Scientist: How does an antibody grip a helix that mixes greasy side chains with charged ones, and is flanked by polar loops? That is the problem posed by this site on a PDZ domain-containing protein from Rotaria socialis.

The target sequence is: MESPRQTEGIFQYQHQSNTNERISQKWIQILGNNYEIYISDIYKPDNDTLGLALEGTIDTENGKETDTHHYIRTILPDGVIGKEGTLKPGDELLEINTQVLYGKNHMYVIEILKLFKHEIKLVCARRKIK

The starting antibody Fv is: VH: QVQLVQSGAEVKKPGSSVKVSCKASGGSFKNDSSSWVRQAPGQGLEYLGWILLEYGLIKYNEKFKGRVTITADKSTSTAYMELSSLRSEDTAVYYCAREYQKEASDDEDDYWGQGTMVTVSS VL: DVVMTQSPLSLPVTLGQPASISCRSSQSLLSDTGETELYWFQQRPGQSPRRLIYKGSNRDSGVPDRFSGSGSGTDFTLKISRVEAEDVGVYYCMQDVDNPLTFGQGTKLEIK

Computed backbone of the complex, before any changes:
Amino acid sequence: MESPRQTEGIFQYQHQSNTNERISQKWIQILGNNYEIYISDIYKPDNDTLGLALEGTIDTENGKETDTHHYIRTILPDGVIGKEGTLKPGDELLEINTQVLYGKNHMYVIEILKLFKHEIKLVCARRKIK
Amino acid sequence: QVQLVQSGAEVKKPGSSVKVSCKASGGSFKNDSSSWVRQAPGQGLEYLGWILLEYGLIKYNEKFKGRVTITADKSTSTAYMELSSLRSEDTAVYYCAREYQKEASDDEDDYWGQGTMVTVSS
Amino acid sequence: DVVMTQSPLSLPVTLGQPASISCRSSQSLLSDTGETELYWFQQRPGQSPRRLIYKGSNRDSGVPDRFSGSGSGTDFTLKISRVEAEDVGVYYCMQDVDNPLTFGQGTKLEIK
Repeated sequence: MESPRQTEGIFQYQHQSNTNERISQKWIQILGNNYEIYISDIYKPDNDTLGLALEGTIDTENGKETDTHHYIRTILPDGVIGKEGTLKPGDELLEINTQVLYGKNHMYVIEILKLFKHEIKLVCARRKIK
Repeated sequence: QVQLVQSGAEVKKPGSSVKVSCKASGGSFKNDSSSWVRQAPGQGLEYLGWILLEYGLIKYNEKFKGRVTITADKSTSTAYMELSSLRSEDTAVYYCAREYQKEASDDEDDYWGQGTMVTVSS
Repeated sequence: DVVMTQSPLSLPVTLGQPASISCRSSQSLLSDTGETELYWFQQRPGQSPRRLIYKGSNRDSGVPDRFSGSGSGTDFTLKISRVEAEDVGVYYCMQDVDNPLTFGQGTKLEIK
């Protein structure tokens, strides 16, 4: 039987790991096993940019627009994302700071990105090779 | 052709509220936003807030803290702005502006309503 | 709030001559995605405002090519290469890099 002190400490570590692990499992369940989930935690100082260019696409089914997707088109090497190094061009943007961007229209994504000044957690999907 | 038609002029007493409507006609908008801007007589432009109609995402100018409420009805393509606890300095023409963003594009079209005069007097 | 400062506030111009309006911001208008969030509006007498320029230098649909926007960072300019009688009105710059959106004080263009 674990002591109260050990249980409390393990509980704190599991909360952190469970948060990112739960985010990853959520998106794998939605997108399927052909994707890997990458989470980039960064701090953006004043006067810095994320250094991302996004490209949006729209799926169609039966001639009707269905879902939008936002892919990273380019990453500036000197930007905070490029320096951090987790994300790559071609990754699909899924969330920023718990706000789901997957499937949202372009204007929504742009405005949500503007909300966060410093502490930024980006969640992206990358298609597995092989 | 796209037109934005706002509700008519209003005369209000201090302490009351006004609700201005802004309806888009002549088209169907996707990724549409509605901004609210006012202009006191002889003065410049002042931003009140903004709503993205599709998702109800709202931003306010915190200068108006708690006095401005922006809502929308997607089924009628109508945005609303309500200003409460009216003061004489709230006398102004209130404009709605709607931005139409084309799919997966940074191109924007900008449309403005005719303005709604709100006069606050005792 | 981001402060937008226009100059001049009053601009008498002879027909057919160029006009230039300056707008300065209290902070950079460069967005996180590398775009300039600076906009220019025209308000003709008795009319609603109309956007002329978006994202620093792009003309809106139907805006004559005698209008051009330039600048970067905190220093921006609207130019009219050859002023016409229909250009009379008040011109505003606006930023959308930070909430709340803020306008410059306006520049009143008149034909002298």

Colleague: It has to cover the hydrophobic surface while giving partners to any polar groups it takes out of water. Every structure and binding effect here is computed, and none is measured. Antibody residues carry HC or LC, for heavy or light chain, and unmarked residues are the target's. Numbering runs sequentially along each chain, not by an antibody scheme.

In the starting model, CDR-H2 lies against Met107, Tyr108, Glu111 and Ile112 of the helix. CDR-H3 reaches Met107 and a nearby strand, while acidic light-chain residues pair with Lys44, Lys114 and Lys117. Each step is compared with the incumbent, the best design so far.

Scientist: Can you help me understand the effect of HC Ala104Pro on recognition of the target?

Colleague: Predicted recognition looks essentially the same. In CDR-H3, the alanine rests on Gly56, and proline extends that contact along the strand to Thr57 and Ile58. Meanwhile HC Gln101 loses touch with Met107, so gain and loss may cancel. The starting design remains the incumbent.

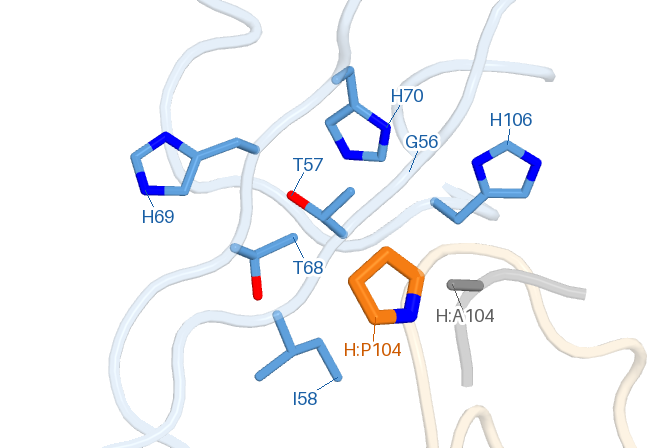
HC Ala104Pro beside target Gly56, Thr57 and Ile58, with the old side chain gray, the new one orange and target residues blue. In every panel, a dashed line is a polar contact in that particular model; the text counts only contacts that most of the models share.

Scientist: Would HC Asn31Ser bind better or worse than the incumbent?

Colleague: Neither; it is predicted to bind about the same. The CDR-H1 asparagine lies against Asn105 and hydrogen-bonds to it, whereas serine makes no lasting contact. That bond therefore seems dispensable, though the mutation is not kept.

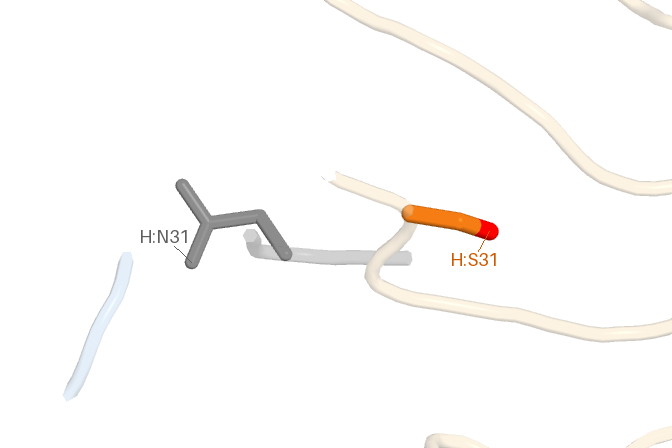
HC Asn31Ser, with the old binder laid onto the new pose and no target residue near enough to draw.

Scientist: Does HC Glu103Ser bind more tightly than the incumbent does?

Colleague: No, just as tightly in the prediction. This CDR-H3 glutamate leans on Ile58 and Glu65, bringing like charges together. Serine removes the repulsion but only grazes those residues, which may be an even trade. The incumbent stays.

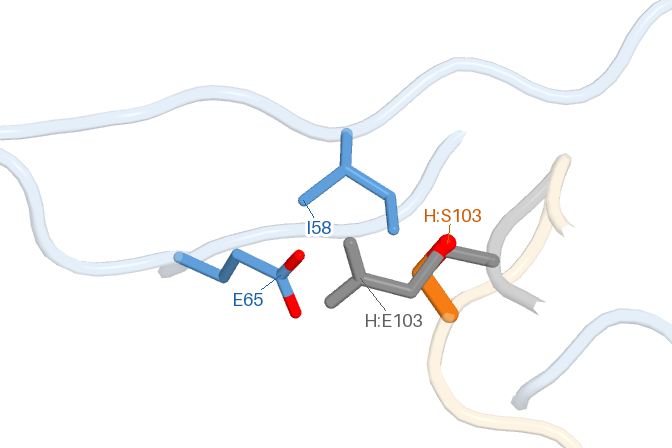
HC Glu103Ser with target Ile58 and Glu65.

Scientist: Does HC Leu57Ile improve binding?

Colleague: No, it makes predicted binding worse. Leucine in CDR-H2 covers Tyr108 and Ile112, and with isoleucine the complex has no reliable modelled arrangement. Moving the branch next to the backbone may spoil the fit against the helix, but there are no trustworthy new contacts to confirm that. Leucine is retained.

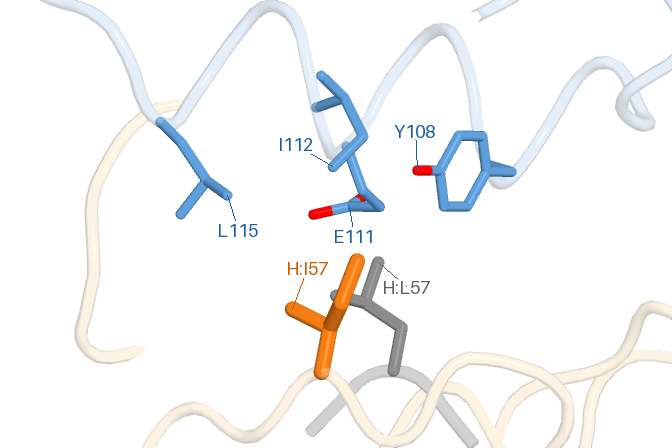
HC Leu57Ile with target Tyr108, Glu111, Ile112 and Leu115.

Scientist: Would HC Glu103Ser + LC Thr36Ile bind less well than the incumbent?

Colleague: No, it is expected to bind about as well. The serine merely brushes Ile58, and HC Gln101 comes away from Met107. LC position 36, in CDR-L1, has no stable target contact as either threonine or isoleucine. Neither mutation is carried forward.

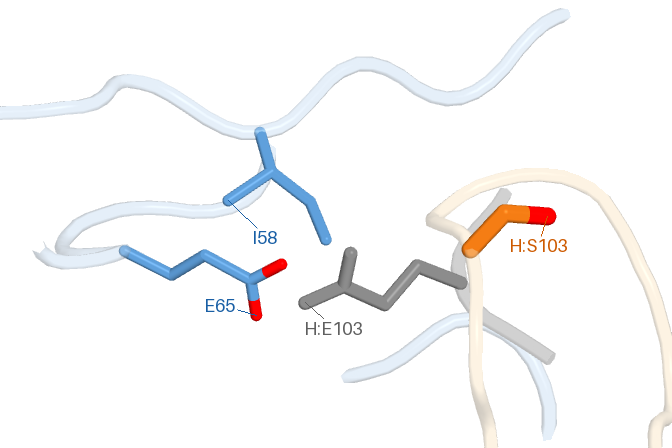
HC Glu103Ser from the paired mutations, with target Ile58 and Glu65.

Scientist: What does HC Glu99Thr + LC Glu35Leu do to recognition?

Colleague: Predicted recognition improves greatly, and this becomes the incumbent. At HC position 99 in CDR-H3, glutamate hardly reaches Met107, while threonine settles against it. A small neutral side chain plausibly suits methionine better than a carboxylate, which is costly to strip of water. LC position 35 in CDR-L1 makes no steady contact before or after, but the mutations arrive together, so neither can take the credit alone.

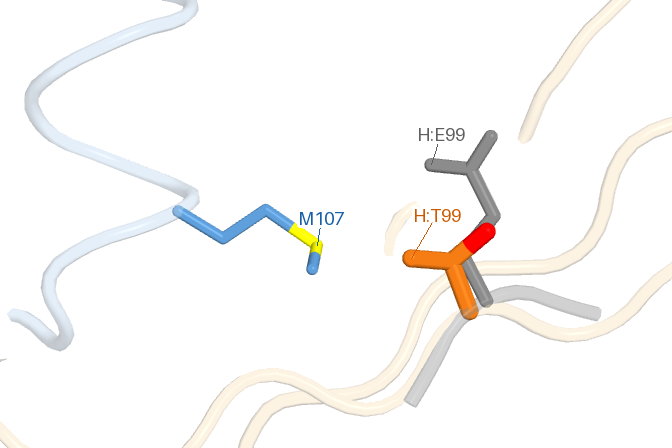
HC Glu99Thr beside target Met107.

Scientist: Would HC Asp32Asn + LC Asp98Tyr bind better or worse than this new incumbent?

Colleague: Worse, by prediction, so both are dropped. The tyrosine in CDR-L3 gives up a salt bridge to Lys117 and finds no replacement. HC position 32 in CDR-H1 only skims Met107 either way. Elsewhere, HC Glu54 gains a hydrogen bond to Asn105, and LC Thr33 exchanges its contact with Leu54 for one with Ile110 and a backbone hydrogen bond to Ala53. The lost salt bridge is a plausible cause, though it is not isolated.

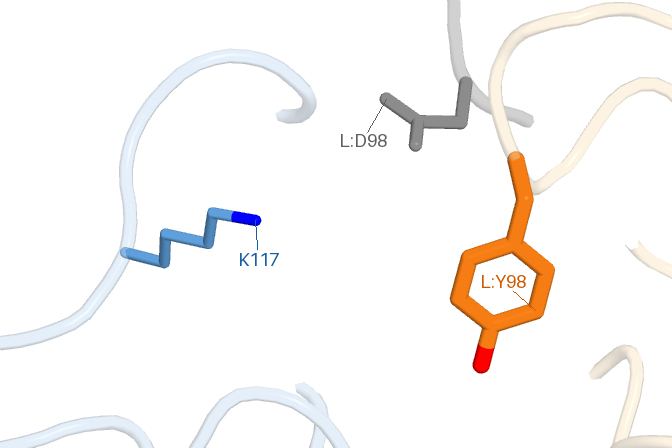
LC Asp98Tyr beside target Lys117.

Scientist: Does HC Asn31Asp + HC Leu52Ile bind more tightly?

Colleague: No, it is predicted to bind far less tightly, and the incumbent stands. The asparagine hydrogen-bonds to Asn105, and the CDR-H2 leucine sits on Met107 and Tyr108; the variant cannot be placed with confidence. Since serine is tolerated at HC position 31, I suspect the altered branching of isoleucine, but aspartate adds a charge that serine does not, so either mutation could be responsible.

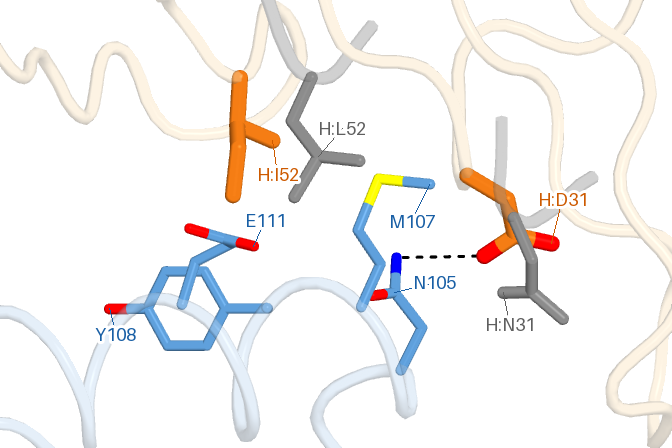
HC Asn31Asp + HC Leu52Ile with target Asn105, Met107, Tyr108 and Glu111.

Scientist: Does HC Trp50Tyr improve binding?

Colleague: No, computed binding gets worse. Tryptophan in CDR-H2 lies against Glu111. Tyrosine keeps that contact and adds a hydrogen bond, while HC Leu52 gains contact with Glu111 and HC Lys59 with Leu115. These gains do not explain the result. Perhaps the larger indole fills the space or supports the loop better. Tryptophan stays.

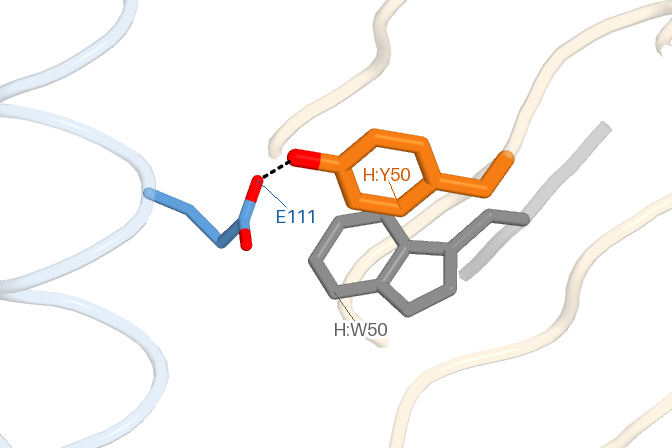
HC Trp50Tyr beside target Glu111.

Scientist: Would HC Gln101Glu bind less well than the incumbent?

Colleague: No, it is predicted to bind better, and it is carried forward. By this stage the CDR-H3 glutamine touches His106 and Met107 and hydrogen-bonds to the Met107 backbone. Glutamate bonds to the backbone of both and also touches Asn105. These residues lie where the helix begins, and a helix's first turn has free backbone NH groups and a partial positive charge. The carboxylate probably caps that end.

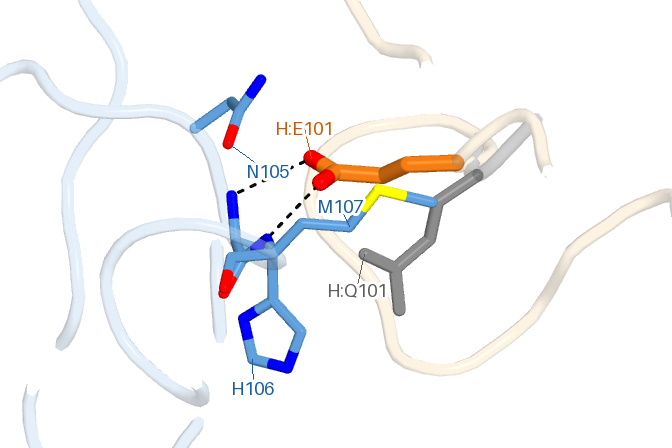
HC Gln101Glu with target Asn105, His106 and Met107.

Scientist: How does HC Leu57Ile affect recognition in this background?

Colleague: Predicted recognition suffers badly. Leucine still covers Tyr108 and Ile112, and isoleucine again leaves the placement uncertain. The mutations adopted elsewhere apparently do not make up for the change of shape here, so leucine remains.

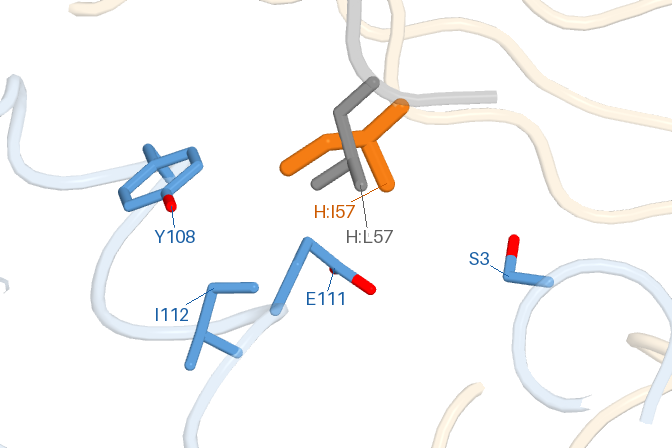
HC Leu57Ile in this background, with target Tyr108, Glu111 and Ile112.

Scientist: Would LC Ser31Trp bind better or worse?

Colleague: Worse than the incumbent in the model, so it is set aside. The CDR-L1 serine scarcely meets Thr49, whereas tryptophan reaches Ile110, Leu113 and Lys114, and LC Glu37 gains packing against Lys114. However, neighbouring LC Asp32 loses its hydrogen bond to the Leu50 backbone. The bulky ring may shift the loop at a cost that the added surface does not repay.

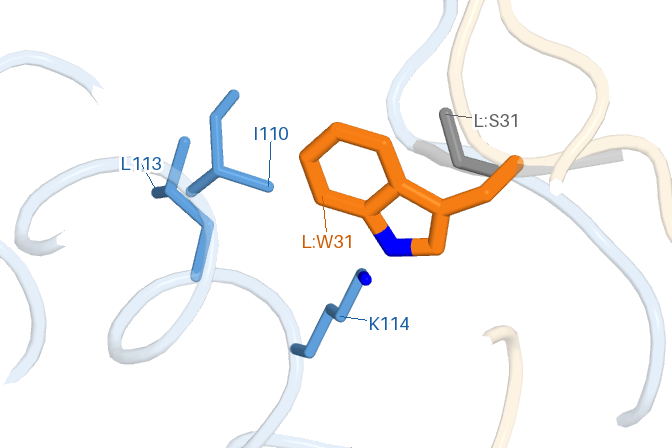
LC Ser31Trp with target Ile110, Leu113 and Lys114.

Scientist: Does HC Asp32Ser bind more tightly than the incumbent does?

Colleague: Yes, more tightly by prediction, and it becomes the incumbent. Both side chains only graze Met107, so direct contacts do not explain the gain. Removing a negative charge near the methionine, and possibly near HC Glu101, may help. Asparagine also removes that charge, but its pairing with LC Asp98Tyr could have hidden any benefit.

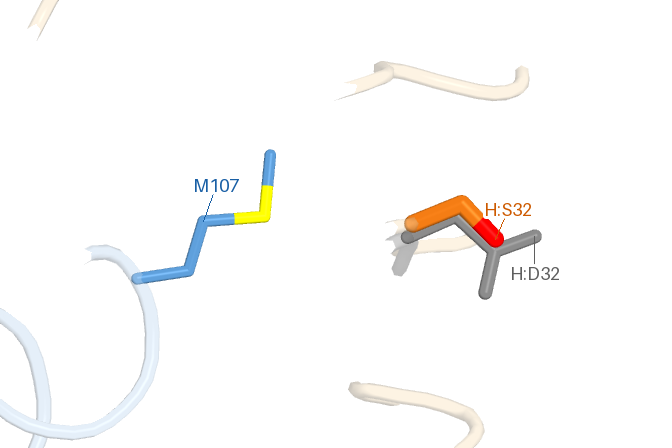
HC Asp32Ser beside target Met107.

Scientist: Does HC Glu101Gln improve binding?

Colleague: No, it makes modelled binding worse. Glutamine holds on to Met107 and its backbone, but loses the bond to the His106 backbone and the packing against Asn105 and His106. New contacts from HC Asn31 to Asn105 and LC Asp32 to Lys44 apparently do not compensate. This reversal supports the helix-capping interpretation, and glutamate stays.

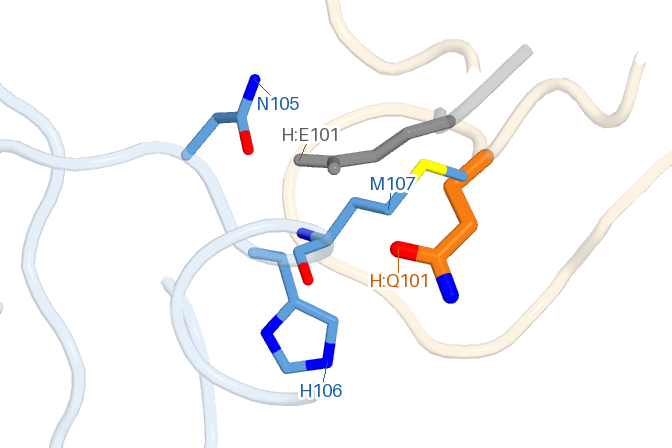
HC Glu101Gln with target Asn105, His106 and Met107.

Scientist: Would LC Asp96Lys bind less well?

Colleague: No, about as well in the prediction. The CDR-L3 aspartate forms a salt bridge with Lys114 but also sits near negatively charged Glu111. Lysine loses both the attraction and the repulsion while keeping the backbone hydrogen bond to Lys114, and HC Lys59 is no longer close to that target lysine. The electrostatic changes may balance out, and the incumbent is unchanged.

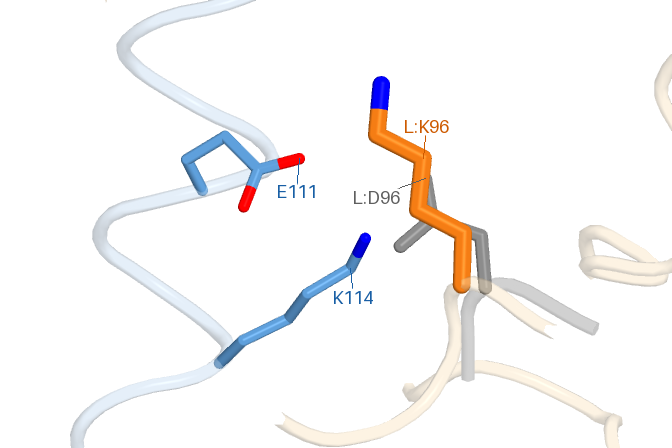
LC Asp96Lys with target Glu111 and Lys114.

Scientist: Would HC Leu57Met bind better or worse?

Colleague: Neither; expected binding is about the same, so leucine is kept. In this incumbent it touches only Tyr108, while methionine also reaches Glu111 and Ile112. Like leucine and unlike isoleucine, methionine is unbranched at the beta carbon, which may be why it fits. Its extra reach brings no clear benefit.

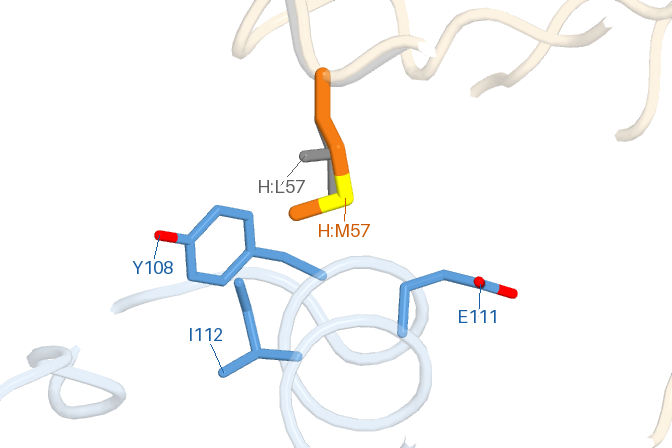
HC Leu57Met with target Tyr108, Glu111 and Ile112.

Scientist: What is the effect of HC Thr99Ile on recognition?

Colleague: Predicted recognition suffers greatly, and threonine stays. Both residues rest on Met107, but with isoleucine, HC Glu101 loses contact with Asn105 and HC Ala104 with Gly56. HC Lys59 also parts from Lys114, which should if anything help. Replacing the hydroxyl with a larger hydrocarbon group may displace CDR-H3, suggesting that this position needs compactness or some polarity.

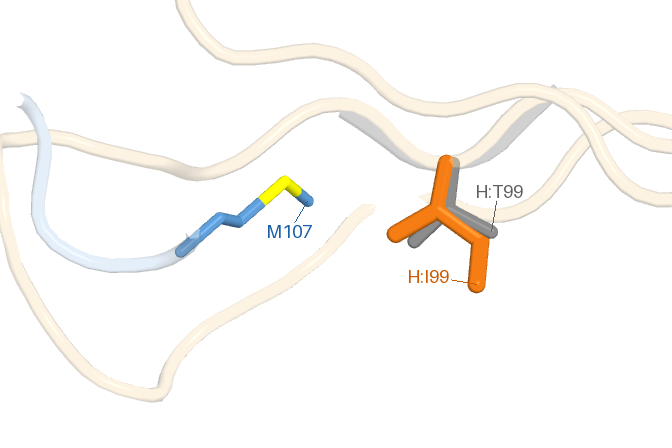
HC Thr99Ile beside target Met107.

Scientist: Which design comes out best overall?

Colleague: The one carrying HC Asp32Ser + HC Glu99Thr + HC Gln101Glu + LC Glu35Leu. It is predicted to bind far better than the start, and its interface is modelled with confidence.

Its sequence is: VH: QVQLVQSGAEVKKPGSSVKVSCKASGGSFKNSSSSWVRQAPGQGLEYLGWILLEYGLIKYNEKFKGRVTITADKSTSTAYMELSSLRSEDTAVYYCARTYEKEASDDEDDYWGQGTMVTVSS VL: DVVMTQSPLSLPVTLGQPASISCRSSQSLLSDTGLTELYWFQQRPGQSPRRLIYKGSNRDSGVPDRFSGSGSGTDFTLKISRVEAEDVGVYYCMQDVDNPLTFGQGTKLEIK

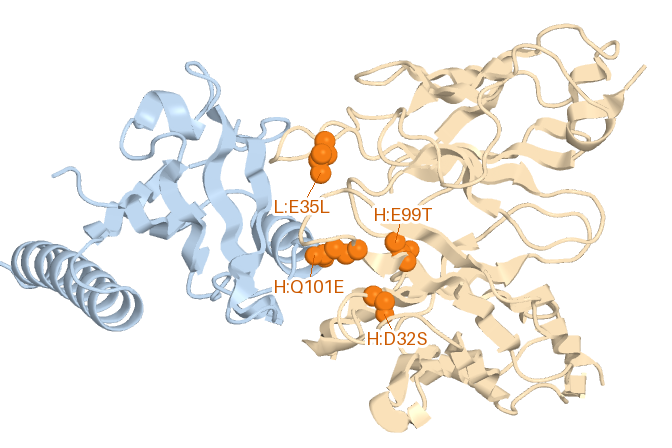
The whole final complex, with the target pale blue, the binder pale orange and the side chains that differ from the start as orange spheres.

Scientist: So what does this target want from a binder?

Colleague: The predictions favor a close fit around Met107, Tyr108 and Glu111. That means tryptophan at HC 50, leucine or methionine at HC 57, and probably leucine at HC 52, with HC Tyr55 alongside, though its contribution is untested. They favor compact, neutral threonine at HC 99, serine over aspartate at HC 32, and glutamate at HC 101 to accept backbone hydrogen bonds where the helix starts. LC Asp32 and LC Glu37 meet Lys44 and Lys114 in the model, and LC Asp98 is probably worth keeping, while LC 96, between opposite charges, tolerates either sign.

They disfavor isoleucine at HC 57 or HC 99, tyrosine at HC 50 and a bulky ring at LC 31. On this site, added contact alone does not raise predicted affinity; side chains fare best when their shape and charge suit the helix and leave neighbouring contacts intact.